Client: The target is the tail protein from Asticcacaulis, possibly just one domain of it: METQTVTLSAPIKRGDNEITELTLRKPKGGELRGLSMAQIQMGDVNTHITLIPRIASPVVTEQDMAAMESDDLADVIDTAVGFFMTKAARGLLRNPSTN

The starting minibinder is: SRELARRVYELARELRREAIEAGEGSPRYRSLYSVFSRFGPEIFGPVIPSLSPERKREMIADAERALAQ

Computed backbone of the complex, before any changes:
Amino acid sequence: METQTVTLSAPIKRGDNEITELTLRKPKGGELRGLSMAQIQMGDVNTHITLIPRIASPVVTEQDMAAMESDDLADVIDTAVGFFMTKAARGLLRNPSTN
Amino acid sequence: SRELARRVYELARELRREAIEAGEGSPRYRSLYSVFSRFGPEIFGPVIPSLSPERKREMIADAERALAQ
């Protein structure tokens, strides 16, 4: 199963514990149900607030996502969108210094 | 070239981040979303490296224009 990990600069509080990392798995059709592929790929915040809880570990809620700082949210969304990129596009990001 | 393809992808990421910061419902978001929608699927399809240099330059110009507004 394809996964990617995102480190949060502002941890999510969970009782006496903190979540400092989210591991996202590549969504399957079930997790995509009811969501627009265009909005996912665009990075639509409301769409990702719904999507990320379906694919993240440890468990996070839509409320956790809604409270997330915008820089962490952008990182999480960018990671999730990456699952929909072609291998060629991903290769371009891995070697940013090769021109 | 690789540079043009990389630039197209980088600008698509910038459009996305700018839209997130502007917030859904803002005129800025709707403007950026309109531009991104026109070439988002092409960027995430298997064909970005094989798009013509002219098409890639077009996408770059559109994205840069939108970001400058």

Consultant: Every structure and binding outcome here is a computed prediction, and none has been measured.

Client: True or false: Y33R+G40L, both in the binder's second helix, strengthens predicted binding.

Consultant: The starting design has no reliable pose, so Tyr33 and Gly40 have no contacts to compare. True, predicted binding improves, and this candidate becomes the current lead. Arg33 hydrogen-bonds to target Gln39 and rests on Met42, while Leu40 lies against target Gln41 and Met42. Leucine plausibly supplies a nonpolar surface that glycine lacks, though the two changes share the credit.

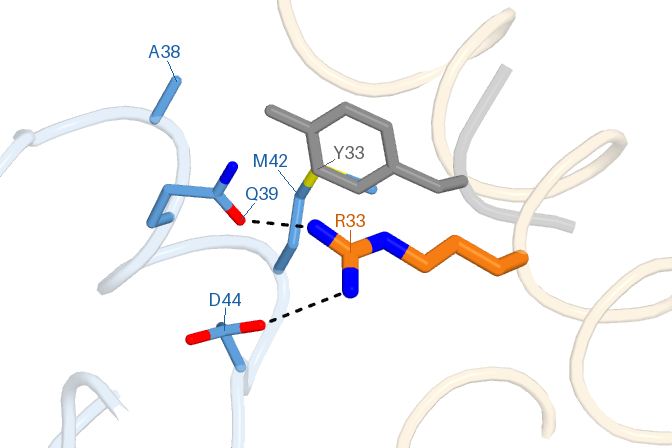
Y33R near target Ala38, Gln39, Met42 and Asp44, with the old side chain gray, the new one orange and target residues blue. Throughout, dashed lines are the polar contacts of just the one model drawn; a bond that most other predictions lack is treated as absent in the text.

Client: Can R6Q+R16K out-bind the current lead?

Consultant: In the binder's first helix, Arg6 touches target Leu92, and Arg16 lies against target Met42, Gly43 and Val81 while forming a salt bridge with Asp78. No, it is predicted to fall far short, with no dependable pose. Lysine keeps the charge but may not reproduce arginine's reach and broad, flat tip. The change at position 6 could also be responsible.

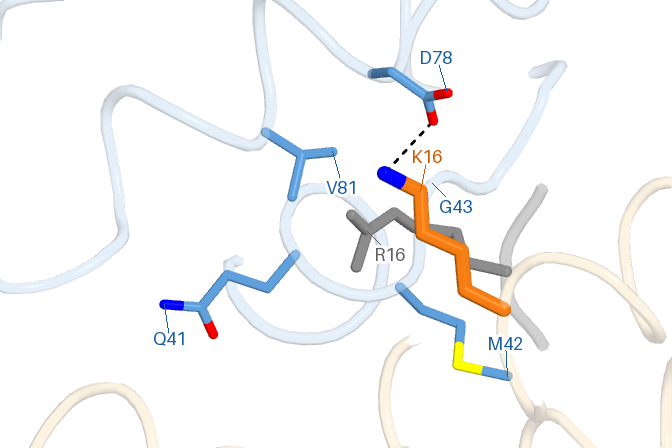
R16K beside target Gln41, Met42, Gly43, Asp78 and Val81.

Client: Rate E10W+F44W: helps, hurts, or neutral?

Consultant: Binder Glu10 leans on target Leu93, and binder Phe44, in the second helix, nestles among target Gln41, Val81, Phe84 and Met85. It hurts predicted binding badly, and the placement becomes uncertain. Tryptophan may be too bulky for the largely hydrophobic site around Phe44, although either change could be at fault.

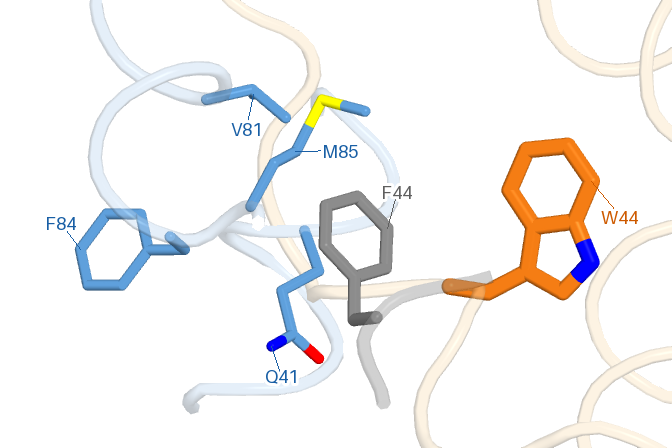
F44W overlaid on the earlier design's pose, with target Gln41, Val81, Phe84 and Met85.

Client: True or false: R2Y+F36L improves modelled binding.

Consultant: Binder Arg2, early in the first helix, contacts target Leu92, and binder Phe36, in the second, contacts target Met42. False; modelled binding gets much weaker, and no clear pose emerges. Aromatic rings pair well with methionine, so losing Phe36 may matter, but Tyr2 arrives at the same time.

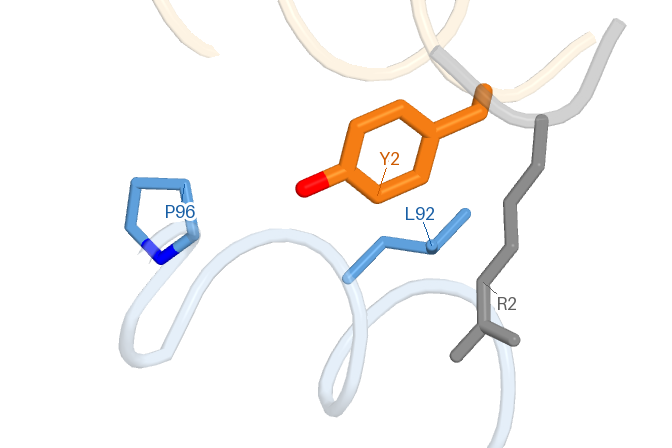
R2Y overlaid on the earlier design's pose, near target Leu92 and Pro96.

Client: Can F39Q alone beat the current lead?

Consultant: Binder Phe39 sits in the second helix without any lasting target contact. No, the prediction is far worse, with no trustworthy pose. The contacts don't explain this; the ring might support the binder's own fold in this sequence.

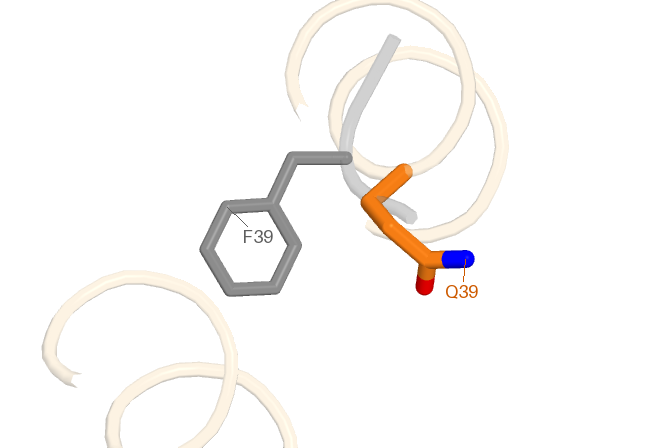
F39Q overlaid on the earlier design's pose, with no target residue close enough to draw.

Client: How does F36Y rate: helpful, harmful, or neutral?

Consultant: Binder Phe36 rests its ring on target Met42. The change helps greatly in the prediction and gives us a new lead. Tyr36 keeps that contact and adds a hydrogen bond to the backbone of target Gln41, while binder Ser37 now also touches Met42. Since only a hydroxyl is added, the likely explanation is that it anchors a ring already well placed.

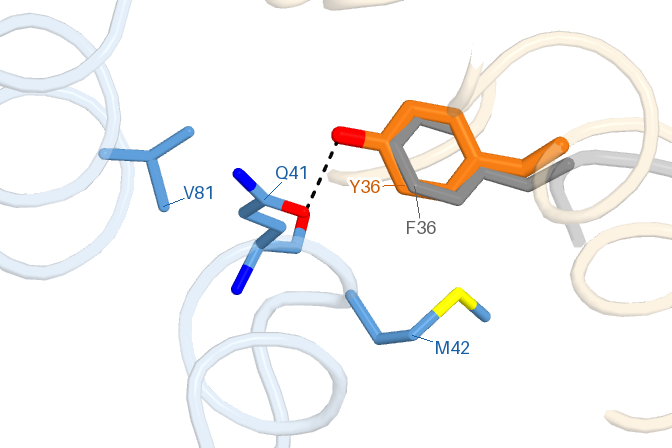
F36Y beside target Gln41, Met42 and Val81.

Client: True or false: E10L+Y36M strengthens predicted binding.

Consultant: Binder Glu10 touches target Leu93, and Tyr36 holds the target's Gln41 backbone and Met42. False; predicted binding gets weaker. Leu10 and Met36 still meet Leu93 and Met42, but the bond to Gln41 goes, as does Ser37's contact. Binder Arg6 gains a hydrogen bond to the target's Leu92 backbone, binder Arg17 gains a salt bridge to target Asp78, and binder Glu24 is no longer close to target Asp44. Those apparent benefits probably fail to make up for losing tyrosine, though Leu10 may contribute to the drop.

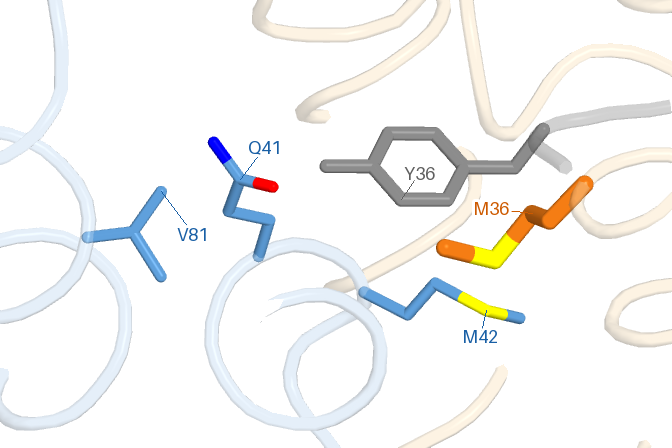
Y36M beside target Gln41, Met42 and Val81.

Client: Can E10N+E24D do better than the current lead?

Consultant: Binder Glu10 contacts target Leu93, and Glu24, in a binder loop, sits near the similarly negative target Asp44. No, it is computed to fall well short, without a settled pose. Aspartate retains the potentially repulsive charge, and the shorter asparagine may cover Leu93 less well, but neither effect is isolated.

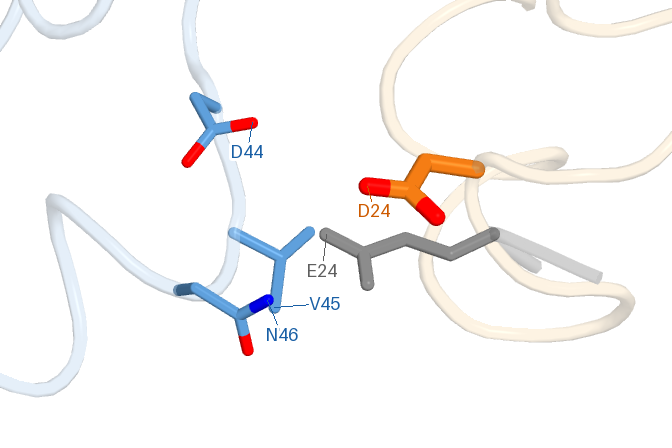
E24D near target Asp44, Val45 and Asn46.

Client: Rate Y36R: helps, hurts, or neutral?

Consultant: Binder Tyr36 bonds to the backbone of target Gln41 and lies on Met42. It hurts severely in the model. Arg36 still touches Met42 but hydrogen-bonds to that residue's backbone instead, and binder Arg33 and Ser37 both lose Met42. Binder Arg17 gains a salt bridge to target Asp78, and binder Ile20 reaches target Leu73. Evidently a hydrogen bond alone is not enough here; tyrosine's rigid ring probably helps seat the helix.

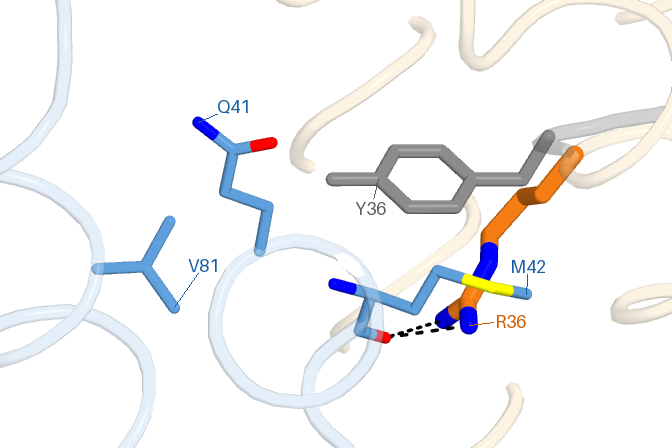
Y36R beside target Gln41, Met42 and Val81.

Client: True or false: R13K+S37D+L40F tightens predicted binding.

Consultant: Arg13, in the binder's first helix, lies against target Asp78 and Leu93. Binder Ser37 touches target Met42, and Leu40 touches both Gln41 and Met42. False; predicted binding is far weaker, and the pose is unresolved. A new charge and a larger ring beside Met42 could both disturb the fit, as could losing arginine's shape.

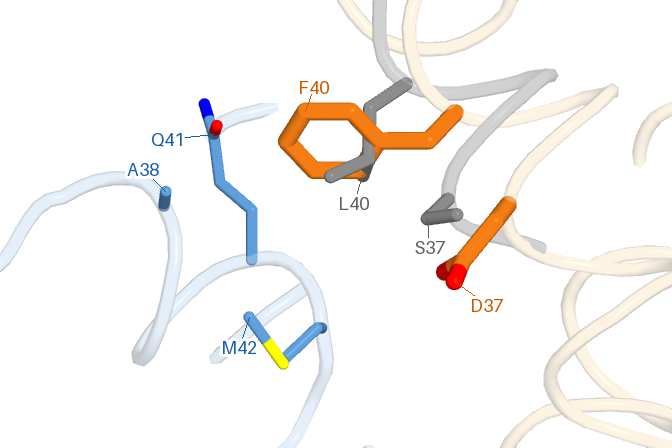
L40F and S37D near target Ala38, Gln41 and Met42.

Client: Can R13E+E24T+G45S overtake the current lead?

Consultant: Binder Arg13 contacts target Asp78 and Leu93, Glu24 is near target Asp44, and binder Gly45, ending the second helix, just grazes target Thr86. No, it trails far behind in the prediction, with no convincing pose. Glu13 would put a negative charge beside Asp78, which may outweigh any relief from removing Glu24's charge. Ser45's part is unknown.

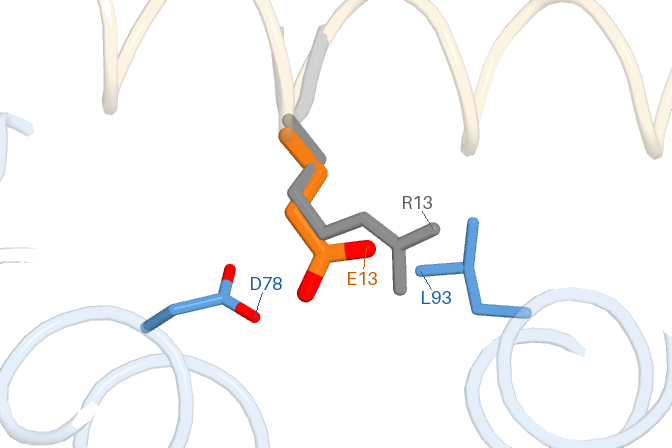
R13E overlaid on the earlier design's pose, with target Asp78 and Leu93.

Client: What about R33I+F39Q+P46G: helps, hurts, or neutral?

Consultant: Binder Arg33 hydrogen-bonds to target Gln39 and lies on Met42. Binder Phe39 has no persistent contact, and Pro46, in a binder loop, brushes target Thr86. It helps predicted binding, so all three changes enter the current lead. Ile33 gives up the hydrogen bond but stays on Met42, which may suit a compact hydrophobic neighbor. Binder Gln39 remains out of contact, and Gly46 still only brushes Thr86. F39Q did very poorly alone, so its effect seems to depend on the surrounding sequence.

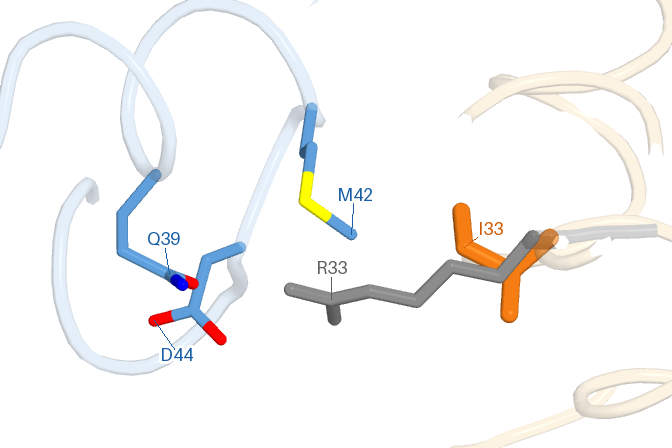
R33I near target Gln39, Met42 and Asp44.

Client: True or false: R17K+E21I strengthens modelled binding.

Consultant: In the binder's first helix, Arg17 rests on target Ala74 and forms a salt bridge with Asp75, while Glu21 skims target Ser70, Asp71 and Ala74. False; modelled binding weakens sharply, and the pose becomes unreliable. Lysine may bridge to Asp75 less effectively, but this pair cannot separate that from the effect of Ile21.

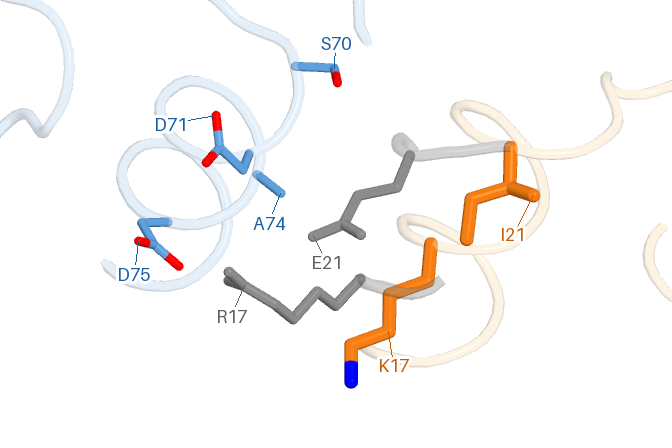
R17K and E21I beside target Ser70, Asp71, Ala74 and Asp75.

Client: Can I33R+K56Q+D62E out-bind the current lead?

Consultant: Binder Ile33 lies on target Met42, while Lys56 and Asp62, in the binder's third helix, make no consistent target contact. No, it is predicted to fall far short, lacking a definite pose. Losing isoleucine may cost something, but earlier leads held their pose with Arg33, so the contacts don't account for so large a drop.

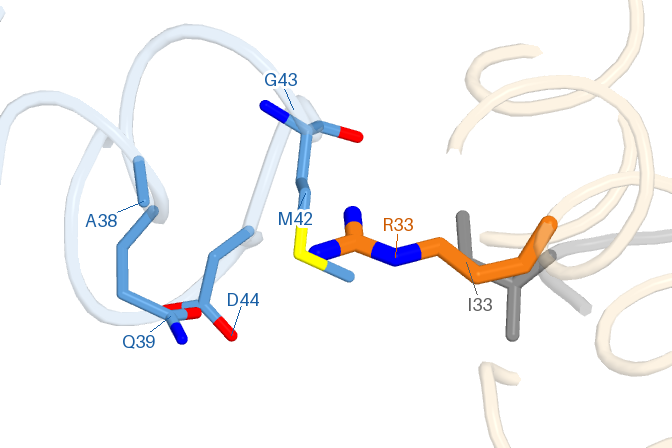
I33R overlaid on the earlier design's pose, with target Ala38, Gln39, Met42, Gly43 and Asp44.

Client: Rate E14R+I33R: helps, hurts, or neutral?

Consultant: Glu14, in the binder's first helix, has no regular target contact, and Ile33 sits on target Met42. It hurts predicted binding. Arg14 also stays clear of the target, and Arg33 touches Met42 without regaining its bond to target Gln39. That suggests isoleucine suits this spot better, though position 14 changes too.

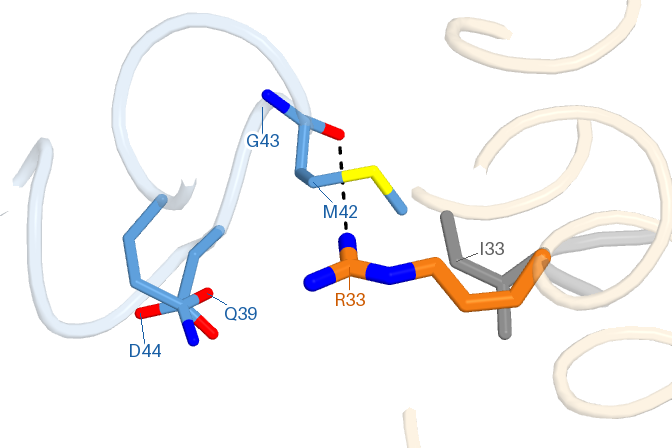
I33R near target Gln39, Met42, Gly43 and Asp44.

Client: True or false: E21I+V47A improves predicted binding.

Consultant: Binder Glu21 lightly touches target Ser70, Asp71 and Ala74, and Val47, in a binder loop, makes no stable target contact. False; predicted binding is much weaker, with no secure pose. Such marginal contacts offer little explanation, though trimming Val47 might loosen the binder's own packing.

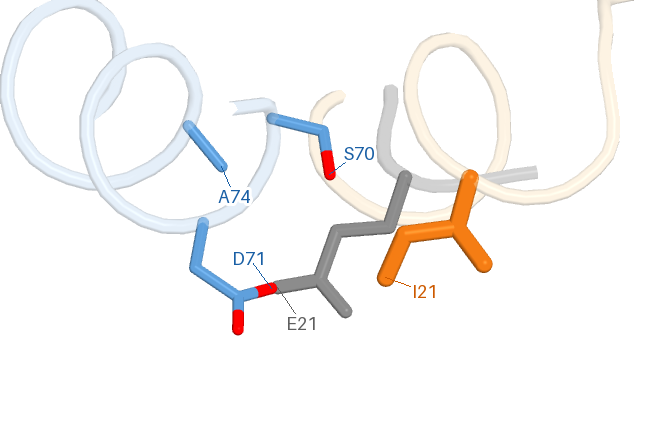
E21I near target Ser70, Asp71 and Ala74.

Client: Can E14R+E21I beat the current lead?

Consultant: Binder Glu14 stays off the target, and Glu21 skims target Ser70, Asp71 and Ala74. Yes, in the prediction it can, and it becomes the lead. Arg14 makes no lasting contact, while Ile21 grazes Ser70 and Ala74 but no longer Asp71. Removing two negative charges and adding a positive one may suit the acidic stretch of target Asp71, Asp75 and Asp78. Each change also appears in losing candidates, so neither earns the credit alone.

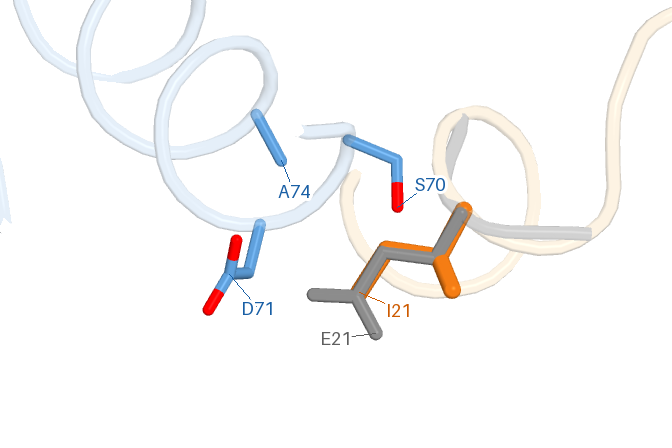
E21I beside target Ser70, Asp71 and Ala74.

Client: Which design is best overall?

Consultant: That last candidate, which carries E14R+E21I+Y33I+F36Y+F39Q+G40L+P46G relative to the start. Its predicted binding is far better than the starting design's, and its interface is modelled with confidence.

Its sequence is: SRELARRVYELARRLRREAIIAGEGSPRYRSLISVYSRQLPEIFGGVIPSLSPERKREMIADAERALAQ

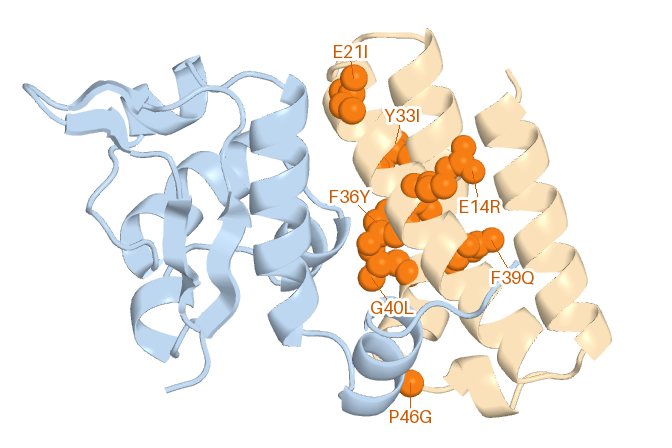
The whole final complex, with the target pale blue, the binder pale orange and side chains that differ from the start as orange spheres.

Client: So what does this target want from a binder?

Consultant: The predictions favor a second helix that surrounds target Met42 with Ile33, Tyr36 and Leu40. The clearest preference is at position 36, for an aromatic ring whose hydroxyl reaches the target's Gln41 backbone. Binder Phe44 fills the neighboring site formed by target Gln41, Val81, Phe84 and Met85.

On the first helix, they favor keeping Arg13 and Arg16 against target Asp78, and Arg17 against Asp75. Binder Tyr9 covers target Met85, Ala89, Leu92 and Leu93, and binder Ile20 covers Ala74 and Ile77, though neither is varied. Binder Arg2 rests on target Leu92, and Arg6 bonds to its backbone.

The predictions argue most directly against arginine at binder position 36. More tentatively, because these changes come in groups, they disfavor leucine or methionine there, lysine in place of the salt-bridging arginines, acidic residues beside target Asp78 or Met42, and bulkier side chains at binder positions 40 and 44. They also favor judging changes in combination, since even a residue away from the target can shift the outcome.